# Tuning an antibody against an ACB domain-containing protein

The target is an ACB domain-containing protein from leotiomyceta: MPAPQSAQFKKAVEDSRKLKQKPSDTELLDMYALFKQGTQDPPIEQTNAPGMFELKEKAKRNAWQKVVDAGTSPQDAQTQYIKLVGSLKSKYGYDG

The starting antibody Fv has a heavy chain (HC) and a light chain (LC), each numbered sequentially: VH: QITLKESGPTLVKPTQTLTLTCTFSGFSLSTTEMAISWIRQPPGKALEWLASILGDDNTGYNPSLKSRLTVTKDTSKNQVVLTMTNMDPVDTATYYCARVHLNTLDYWGQGTLVTVSS VL: DIQMTQSPSSLSTSVGDRVTITCRASQDIIDYFAWYQQKPGKAPKLLIYDADYLESGVASRFSGSGSGTDFTFTISSLQPEDVATYFCQQDKKVPYTFGQGTKLEIK

This is the structural model for those sequences.
Amino acid sequence: MPAPQSAQFKKAVEDSRKLKQKPSDTELLDMYALFKQGTQDPPIEQTNAPGMFELKEKAKRNAWQKVVDAGTSPQDAQTQYIKLVGSLKSKYGYDG
Amino acid sequence: QITLKESGPTLVKPTQTLTLTCTFSGFSLSTTEMAISWIRQPPGKALEWLASILGDDNTGYNPSLKSRLTVTKDTSKNQVVLTMTNMDPVDTATYYCARVHLNTLDYWGQGTLVTVSS
Amino acid sequence: DIQMTQSPSSLSTSVGDRVTITCRASQDIIDYFAWYQQKPGKAPKLLIYDADYLESGVASRFSGSGSGTDFTFTISSLQPEDVATYFCQQDKKVPYTFGQGTKLEIK
């Protein structure tokens, strides 16, 4: 059931851990949403809903739900993730 | 600039009800990623979470104190109110309100010491 | 509830020394973890969030590490203004819970 991951996507995931500065909350939520949609491990409908006061988990699920609602395929999510990480590497620098 | 300030009585007799008001500025409780929490600290002891309220009026309470606590808000005044019934000398503590943003308590009021004594 | 066990409960050391404080969660909290500094008579101040990120305006001598259940707070070179009590906290799920604190003093 997990989506196949491209080599470019796997590299972007590695690079995202090497940013010299922490991205904004919005940028981190976007990365999370595209990663989860791109991997489908598991799909959103197979995940537990967060508790009422798990505010960070609620924000993460809401960001992922928006990507799902936009009809983003796993392949398109991986492509968008690669593009996002590329822009973050330019904005924040990275160690690789 | 984000600020929070606690106000209310500093001395309460046993069995009385404590009412504390948190007045905040510089942010809104209109999002689901934010809450106001009440935390207390008895002198020389650990912090204890009491309650939180979200922008949609959903509230959460520490189970050990739930029967004694009520949190409400007045968005028009940027205020959150804590009510705690049946006060006892063991409830003597500094009471703080703090902002929760993505689970983190990133801004705190100065706190107000409440002494419960006959 | 997730229990936070902090060690040591107090520590006395010299200016310039490296300080290490540990905190253990009773359940896996990933990196939903923060360190606070509290000076006498003051409110807690957030130092480190998400286990290892410094809050804006916090001195670089402070650092955090760990994930899962075991977390470490380090002051690389103790300064006189660092005399305080330090608290760990899990922020993964309510009720939010705190360590009992480590009181740091200078010899």
């Amino acid at each position: 059931m997990p989506a196949p991951q491209s080599a470019q996507f796997k590299k972007a995931v590695e690079d995202s851990r090497k940013l010299k500065q922490k991205p904004s909350d919005t940028e981190l939520l976007d990365m999370y949403a595209l990663f989860k949609q791109g991997t489908q491990d598991p799909p959103i409908e197979q995940t537990n809903a967060p508790g009422m006061f798990e505010l960070k988990e609620k924000a993460k699920r809401n960001a992922w739900q928006k990507v799902v609602d936009a009809g983003t395929s796993p392949q398109d999510a991986q492509t968008q993730y690669i593009k996002l990480v590329g822009s973050l590497k330019s904005k924040y620098g990275y160690d690789g | 600039q984000i600020t929070l300030k606690e106000s209310g009585p500093t001395l309460v007799k046993p069995t009385q009800t404590l009412t504390l008001t948190c007045t905040f500025s510089g942010f809104s409780l209109s999002t689901t990623e934010m809450a106001i929490s009440w935390i207390r600290q008895p002198p020389g002891k650990a912090l204890e979470w009491l309650a939180s309220i979200l922008g949609d009026d959903n509230t959460g309470y520490n189970p050990s104190l739930k029967s004694r606590l009520t949190v409400t808000k007045d968005t028009s005044k940027n205020q959150v109110v804590l009510t705690m019934t049946n006060m006892d000398p063991v409830d003597t503590a500094t009471y703080y309100c703090a902002r929760v943003h993505l689970n983190t308590l990133d801004y705190w009021g100065q706190g107000t010491l409440v002494t419960v004594s006959s | 509830d997730i229990q936070m066990t902090q060690s040591p409960s107090s520590l006395s050391t010299s200016v310039g020394d490296r300080v290490t404080i540990t905190c253990r969660a009773s359940q896996d909290i990933i990196d939903y973890f923060a360190w606070y500094q509290q000076k006498p008579g003051k409110a807690p101040k957030l130092l480190i969030y998400d286990a290892d990120y410094l809050e804006s305006g916090v001195a670089s001598r402070f650092s955090g590490s760990g994930s899962g259940t075991d977390f470490t707070f380090t002051i690389s070179s103790l300064q006189p203004e660092d005399v305080a009590t330090y608290f760990c906290q899990q922020d993964k799920k309510v009720p939010y819970t705190f360590g009992q604190g480590t009181k740091l003093e200078i010899k």

Every structure and outcome here comes from comparing computer predictions of the complex, and none has been measured.

## 1. LC Y32W

LC Y32 rests against target K56 and E57 and hydrogen-bonds to E57 and K60. According to the prediction, swapping it for tryptophan makes the binder worse at holding the target.

The variant has no reliable pose, so its contacts are unknown. Tryptophan is bulkier and lacks tyrosine's hydroxyl, which may suit this charged patch poorly. The swap is dropped.

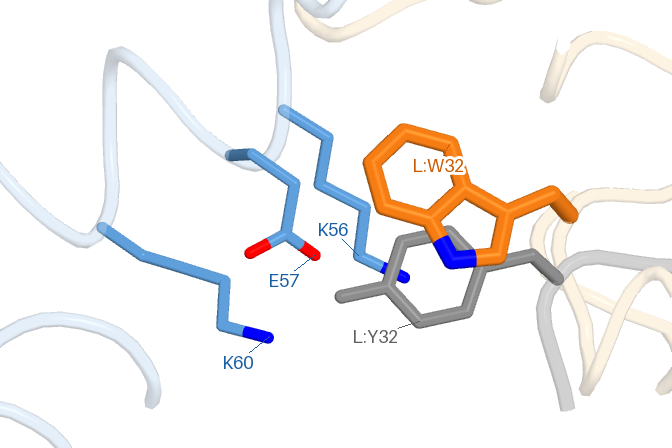
LC Y32W beside target K56, E57 and K60, with the old side chain in gray, the new one in orange and target residues in blue. Each close-up shows one of several predicted models, with close polar atoms joined by dashes; the text goes by what most predictions agree on, which may be fewer bonds.

## 2. HC S52P, LC D31M and LC Y53D

HC S52 sits against target F53, LC D31 grazes target K56, and LC Y53 leans on target K22. This variant's predicted engagement with the target remains about steady.

HC P52 still meets F53, LC M31 has no lasting contact, and LC D53 adds a salt bridge to K22. HC T31 and T32 pick up target K58, but HC N103 stops packing against target L55 and LC Y96 loses its hydrogen bond to F53's backbone. Gains and losses may cancel, and the starting design stays.

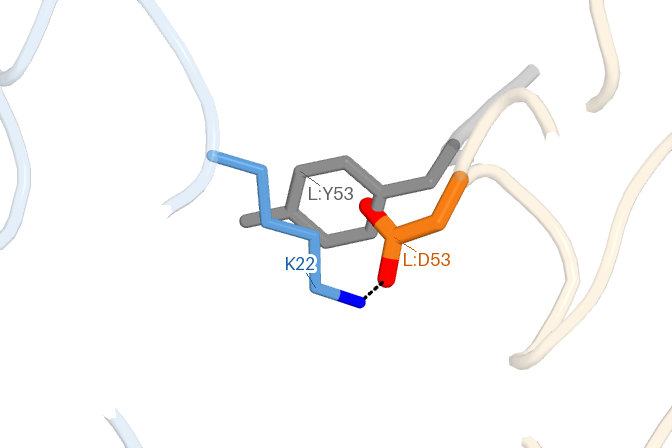
LC Y53D beside target K22.

## 3. HC L105I

HC L105, in CDR-H3, has no consistent contact with the target. In the L105I variant, predicted recognition of the target improves over the starting design.

Isoleucine makes no lasting contact either, and HC V100 and N103 stop packing against target L55, so the contacts don't explain the gain. An indirect effect on loop shape is possible. This becomes the best design so far.

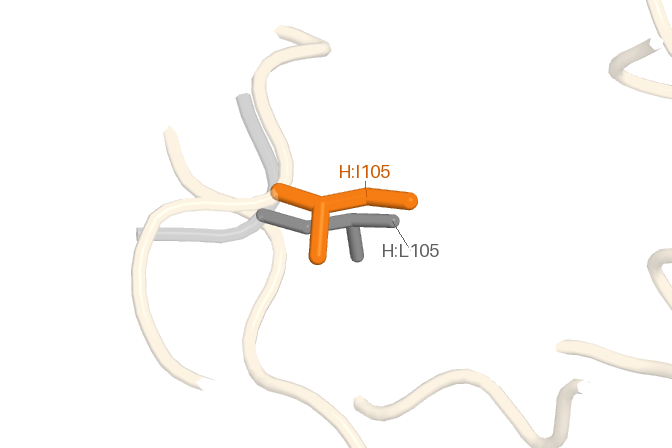
HC L105I, with no target residue close enough to draw.

## 4. HC H101R

HC H101, also in CDR-H3, only brushes target D25. In the computational screen, H101R is predicted to leave binding essentially unchanged.

Arginine forms a salt bridge with D25, and HC E33 settles against target A59. The charge pair may only just repay the cost of shedding water and pinning a flexible side chain. Histidine stays.

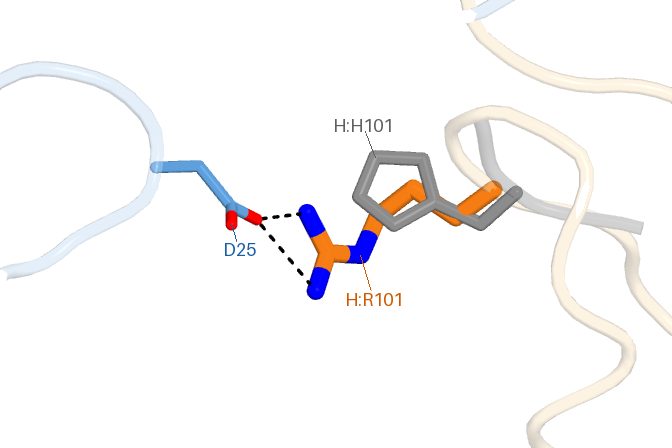
HC H101R beside target D25.

## 5. LC D31I and LC Y32I

In CDR-L1, D31 grazes target K56, while Y32 lies against target K56 and E57 and hydrogen-bonds to E57. According to the prediction, isoleucine at both positions makes the binder far worse at holding the target.

No dependable pose emerges. Purely hydrophobic side chains are probably poor partners for these charged residues, though the effects of the swaps can't be separated. Neither is kept.

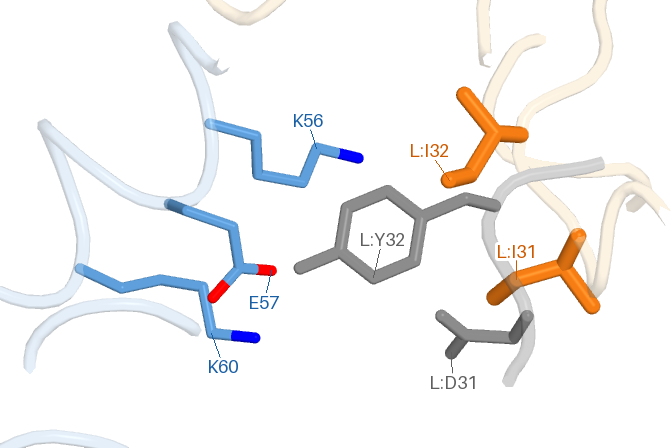
LC Y32I and D31I near target K56, E57 and K60.

## 6. HC E33Y, HC A35M and HC H101R

HC E33 and A35, in CDR-H1, each skim target L55, and HC H101 skims target D25. This variant's engagement with the target is predicted to intensify.

HC Y33 lies across target L55, K58 and A59 and hydrogen-bonds to N62. HC M35 reaches target F53 and L55, and HC R101 pairs with D25. Nearby, HC N103 gains contacts with L55 and F53's backbone, and LC D31 forms a salt bridge with target K56, while HC S52 leaves F53.

Since H101R alone changes little, better filling around F53 and L55 is a plausible cause, but no single swap can take the credit. All three carry forward.

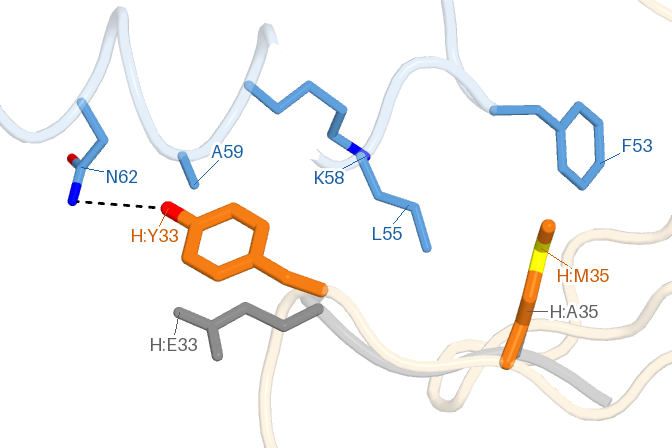
HC E33Y and A35M among target F53, L55, K58, A59 and N62.

## 7. HC N58Q

HC N58, in CDR-H2, rests on target M52. In the N58Q variant, predicted recognition is about equal to that of the best design so far.

Glutamine keeps the M52 contact and adds nothing new, so a slightly longer amide seems to do the same job. Asparagine stays.

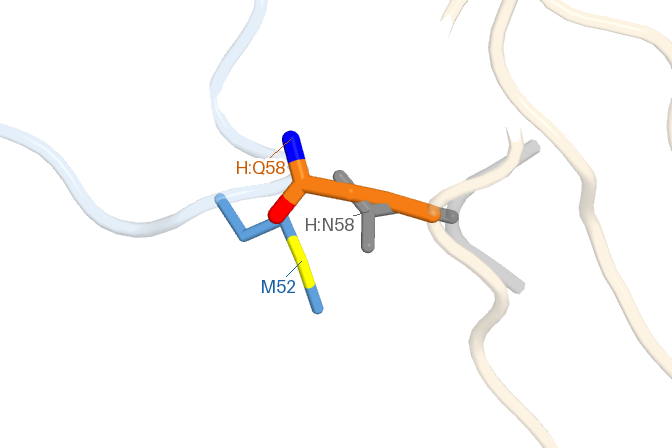
HC N58Q beside target M52.

## 8. LC Y49Q

LC Y49, a framework residue, lies against target K22 and hydrogen-bonds to it. The screen predicts that Y49Q leaves binding about where it was.

Glutamine doesn't hold on to K22. The hydrogen bond from HC N103 to target F53 also disappears, as does the salt bridge from LC D31 to target K56. These contacts apparently contribute little. The swap is not adopted.

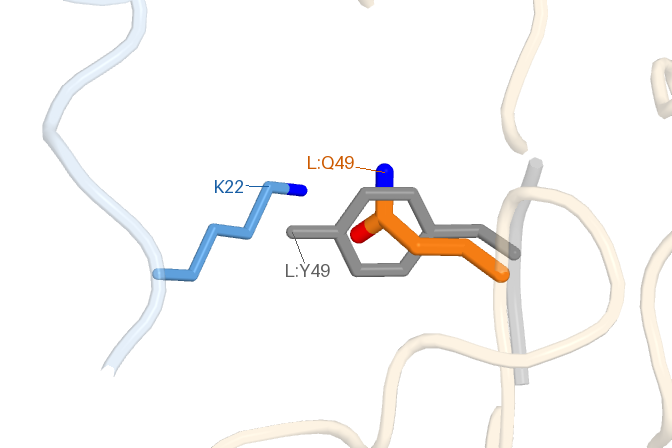
LC Y49Q beside target K22.

## 9. HC Y33V, LC D31G and LC Y49F

HC Y33 covers target L55, K58 and A59 and hydrogen-bonds to N62. LC D31 pairs with target K56, and LC Y49 touches and hydrogen-bonds to target K22. According to the prediction, these swaps make the binder far worse at holding the target.

The pose shifts. HC V33 scarcely reaches L55 and A59, LC G31 loses contact, and LC F49 meets K22 without the hydrogen bond. Variant 8 tolerates losing those LC contacts, so the smaller residue at HC 33 is the leading suspect, although glycine could also loosen CDR-L1. None is kept.

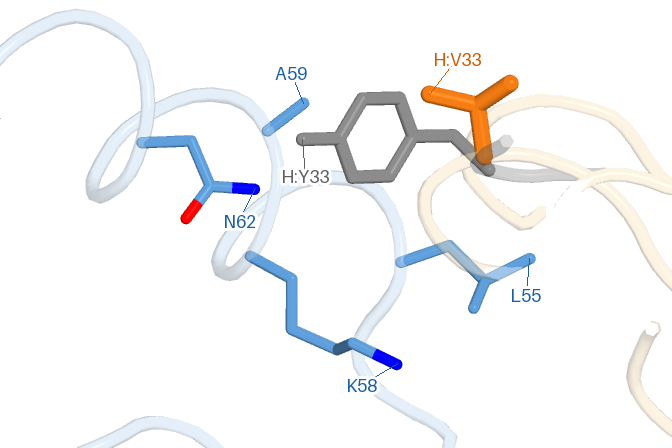
HC Y33V near target L55, K58, A59 and N62.

## 10. LC Y49L

Leucine replaces LC Y49, which touches and hydrogen-bonds to target K22. The variant's modelled engagement with the target likely remains steady.

Like glutamine, leucine has no lasting target contact, again suggesting that this position's hold on K22 is dispensable. The best design so far keeps its tyrosine.

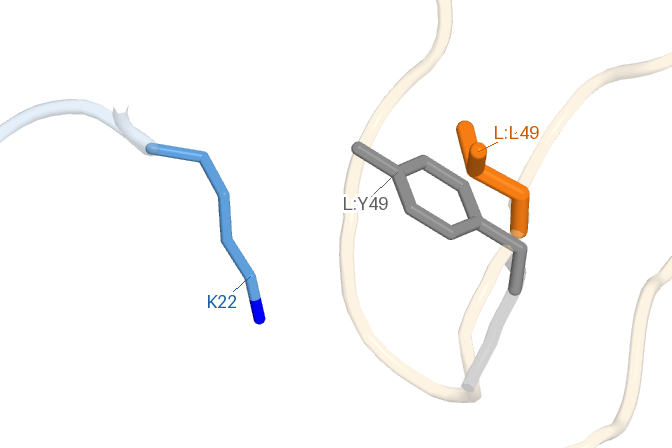
LC Y49L beside target K22.

## 11. HC Y33L, LC Y32L and LC Y96D

HC Y33 contacts target L55, K58, A59 and N62, LC Y32 contacts target K56 and E57, and LC Y96 hydrogen-bonds to the backbone of target F53. With all three replaced, predicted recognition is far poorer than in the best design so far.

The binder can no longer be placed with confidence. Removing broad rings and their hydroxyls together probably strips away too much support, but each swap's share is unknown. All are discarded.

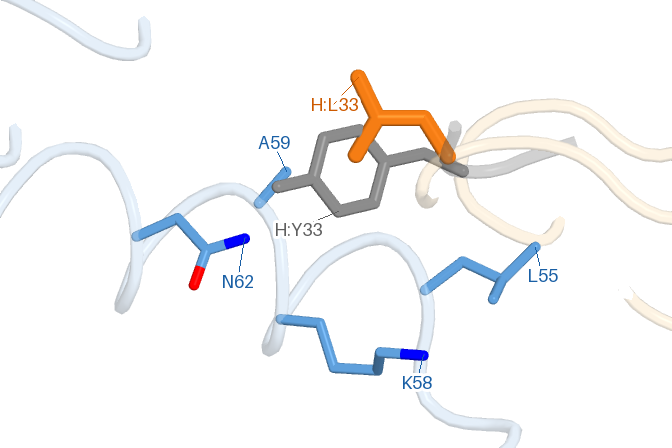
HC Y33L near target L55, K58, A59 and N62.

## 12. HC L102Q

HC L102, in CDR-H3, nestles against target D25 and K56. In the screen, L102Q is predicted to weaken binding.

Glutamine keeps K56 but loses D25. Charged residues also have nonpolar carbon stems, and leucine may fit against these better than a polar amide does. Leucine stays.

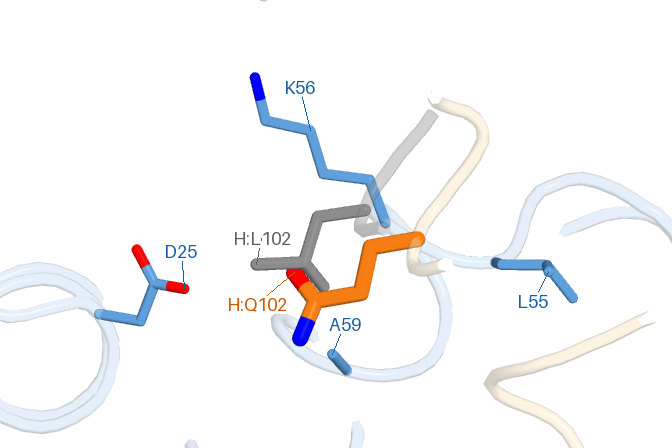
HC L102Q among target D25, L55, K56 and A59.

## 13. HC M34V and HC G60A

HC M34, in CDR-H1, grazes target L55, and HC G60, in CDR-H2, grazes target F53. According to the prediction, the pair of swaps makes the binder better at holding the target.

HC V34 remains at the fringe of L55, while the new methyl group of HC A60 meets F53. That hydrophobic contact could explain the gain, though valine may also help from within the antibody. Both carry forward.

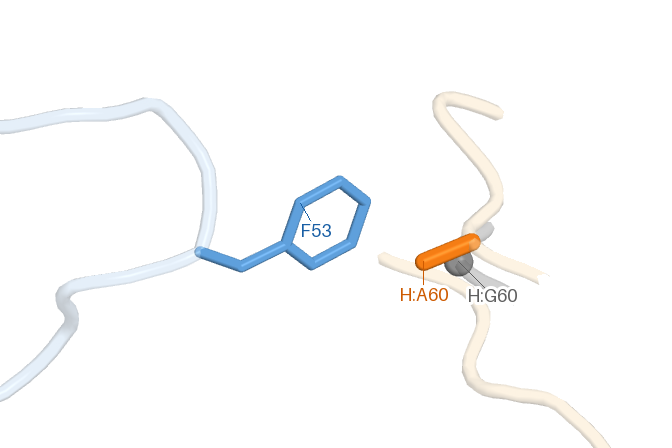
HC G60A beside target F53.

## 14. LC V94L

LC V94, in CDR-L3, touches target F53 in the starting design but has no stable contact in the best design so far. The V94L variant's engagement with the target is expected to intensify.

Leucine reaches F53, probably because it is longer, and offers the ring a nonpolar partner. HC N103 also settles against target K56. These gains seem to outweigh HC M35 and N103 losing their F53 contacts and LC D31 losing its salt bridge to K56. The swap is kept.

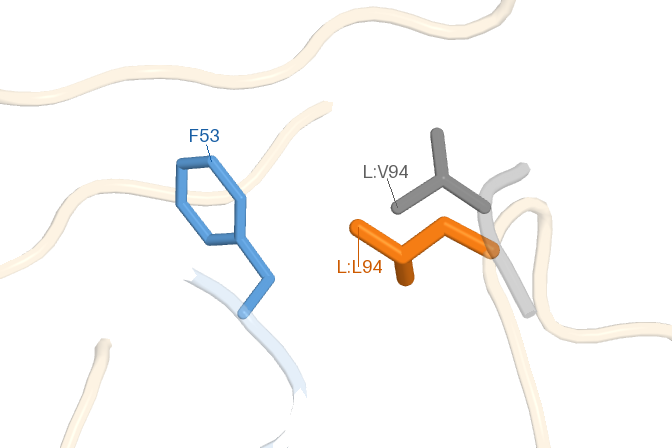
LC V94L beside target F53.

## 15. HC M35I

HC M35 now rests on target L55. In the M35I variant, predicted recognition is far poorer than in the best design so far.

Isoleucine touches both target F53 and L55, and HC S52 regains F53, while LC D50 loses a salt bridge to target K22. These changes don't readily explain so large a drop. Isoleucine branches close to the backbone and may fit badly where flexible methionine can adapt. Methionine stays.

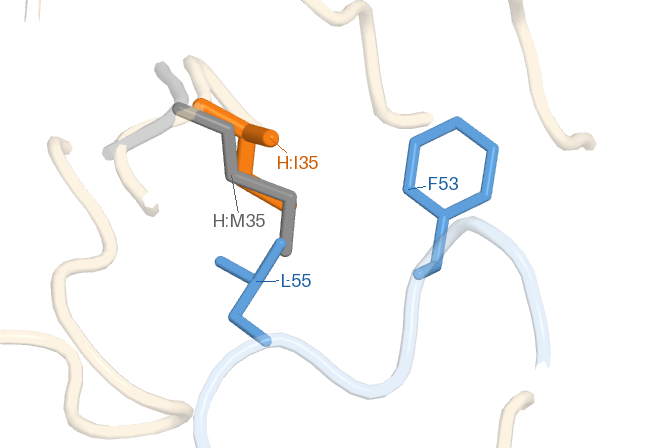
HC M35I beside target F53 and L55.

## 16. HC N58H, HC R101L and LC Y32L

HC N58 touches target M52, HC R101 pairs with target D25, and LC Y32 lies against target K56 and hydrogen-bonds to E57. The screen predicts that these swaps greatly weaken binding.

HC H58 keeps M52, but HC L101 loses D25 and LC L32 only brushes K56. HC N103 stops packing against K56, and new HC contacts with target F53 and L55 don't compensate. Losing LC Y32 is a likely contributor, since every variant that replaces it fares worse, but the lost salt bridge may matter too. None is kept.

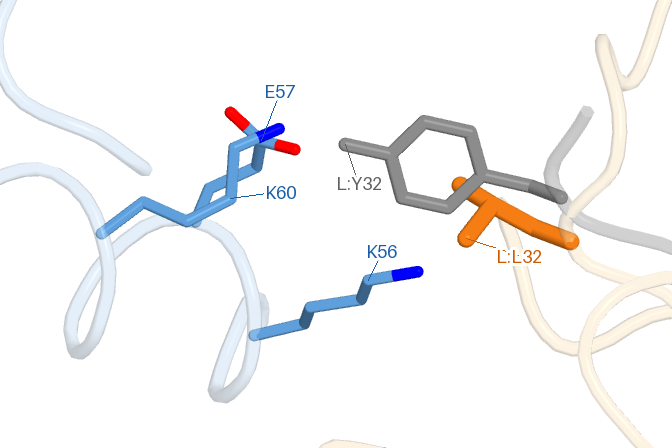
LC Y32L near target K56, E57 and K60.

## The resulting design

Variant 14 is the overall best, and is predicted to bind far better than the starting design. It carries HC E33Y, M34V, A35M, G60A, H101R and L105I, plus LC V94L.

Its sequence is: VH: QITLKESGPTLVKPTQTLTLTCTFSGFSLSTTYVMISWIRQPPGKALEWLASILGDDNTAYNPSLKSRLTVTKDTSKNQVVLTMTNMDPVDTATYYCARVRLNTIDYWGQGTLVTVSS VL: DIQMTQSPSSLSTSVGDRVTITCRASQDIIDYFAWYQQKPGKAPKLLIYDADYLESGVASRFSGSGSGTDFTFTISSLQPEDVATYFCQQDKKLPYTFGQGTKLEIK

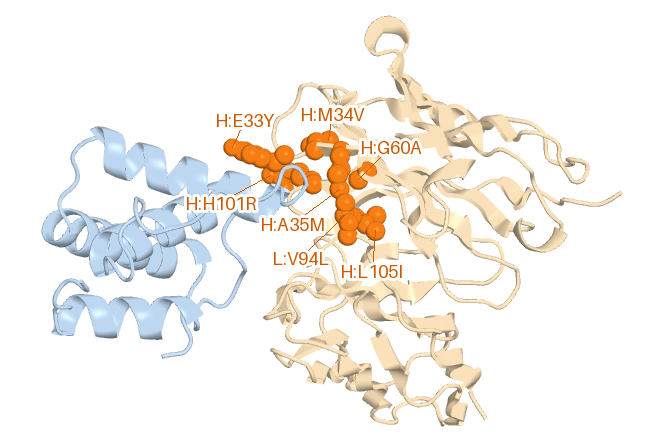
The whole final complex, with the target in pale blue, the binder in pale orange and side chains that differ from the start as orange spheres.

## What this target wants from a binder

The predictions favor nonpolar side chains around target F53 and L55: leucine at LC 94, methionine at HC 35 and, tested only alongside HC V34, alanine at HC 60. They also favor tyrosines that combine packing with a hydrogen bond, at HC 33 over target L55, K58, A59 and N62, and at LC 32 against target K56 and E57.

In CDR-H3, they favor leucine at 102 against target D25 and K56, and isoleucine at 105 despite its lack of steady contact. HC R101 pairs with D25 but brings no clear gain alone. HC N103 hydrogen-bonds to the target backbone and LC D50 pairs with target K22 and K56, though no swap tests either. LC 49 tolerates glutamine or leucine, and HC 58 tolerates glutamine.

The predictions argue against replacing LC Y32, even with tryptophan, and against isoleucine at HC 35 or glutamine at HC 102. Smaller aliphatic residues at HC 33 also look risky, although they appear only alongside other swaps.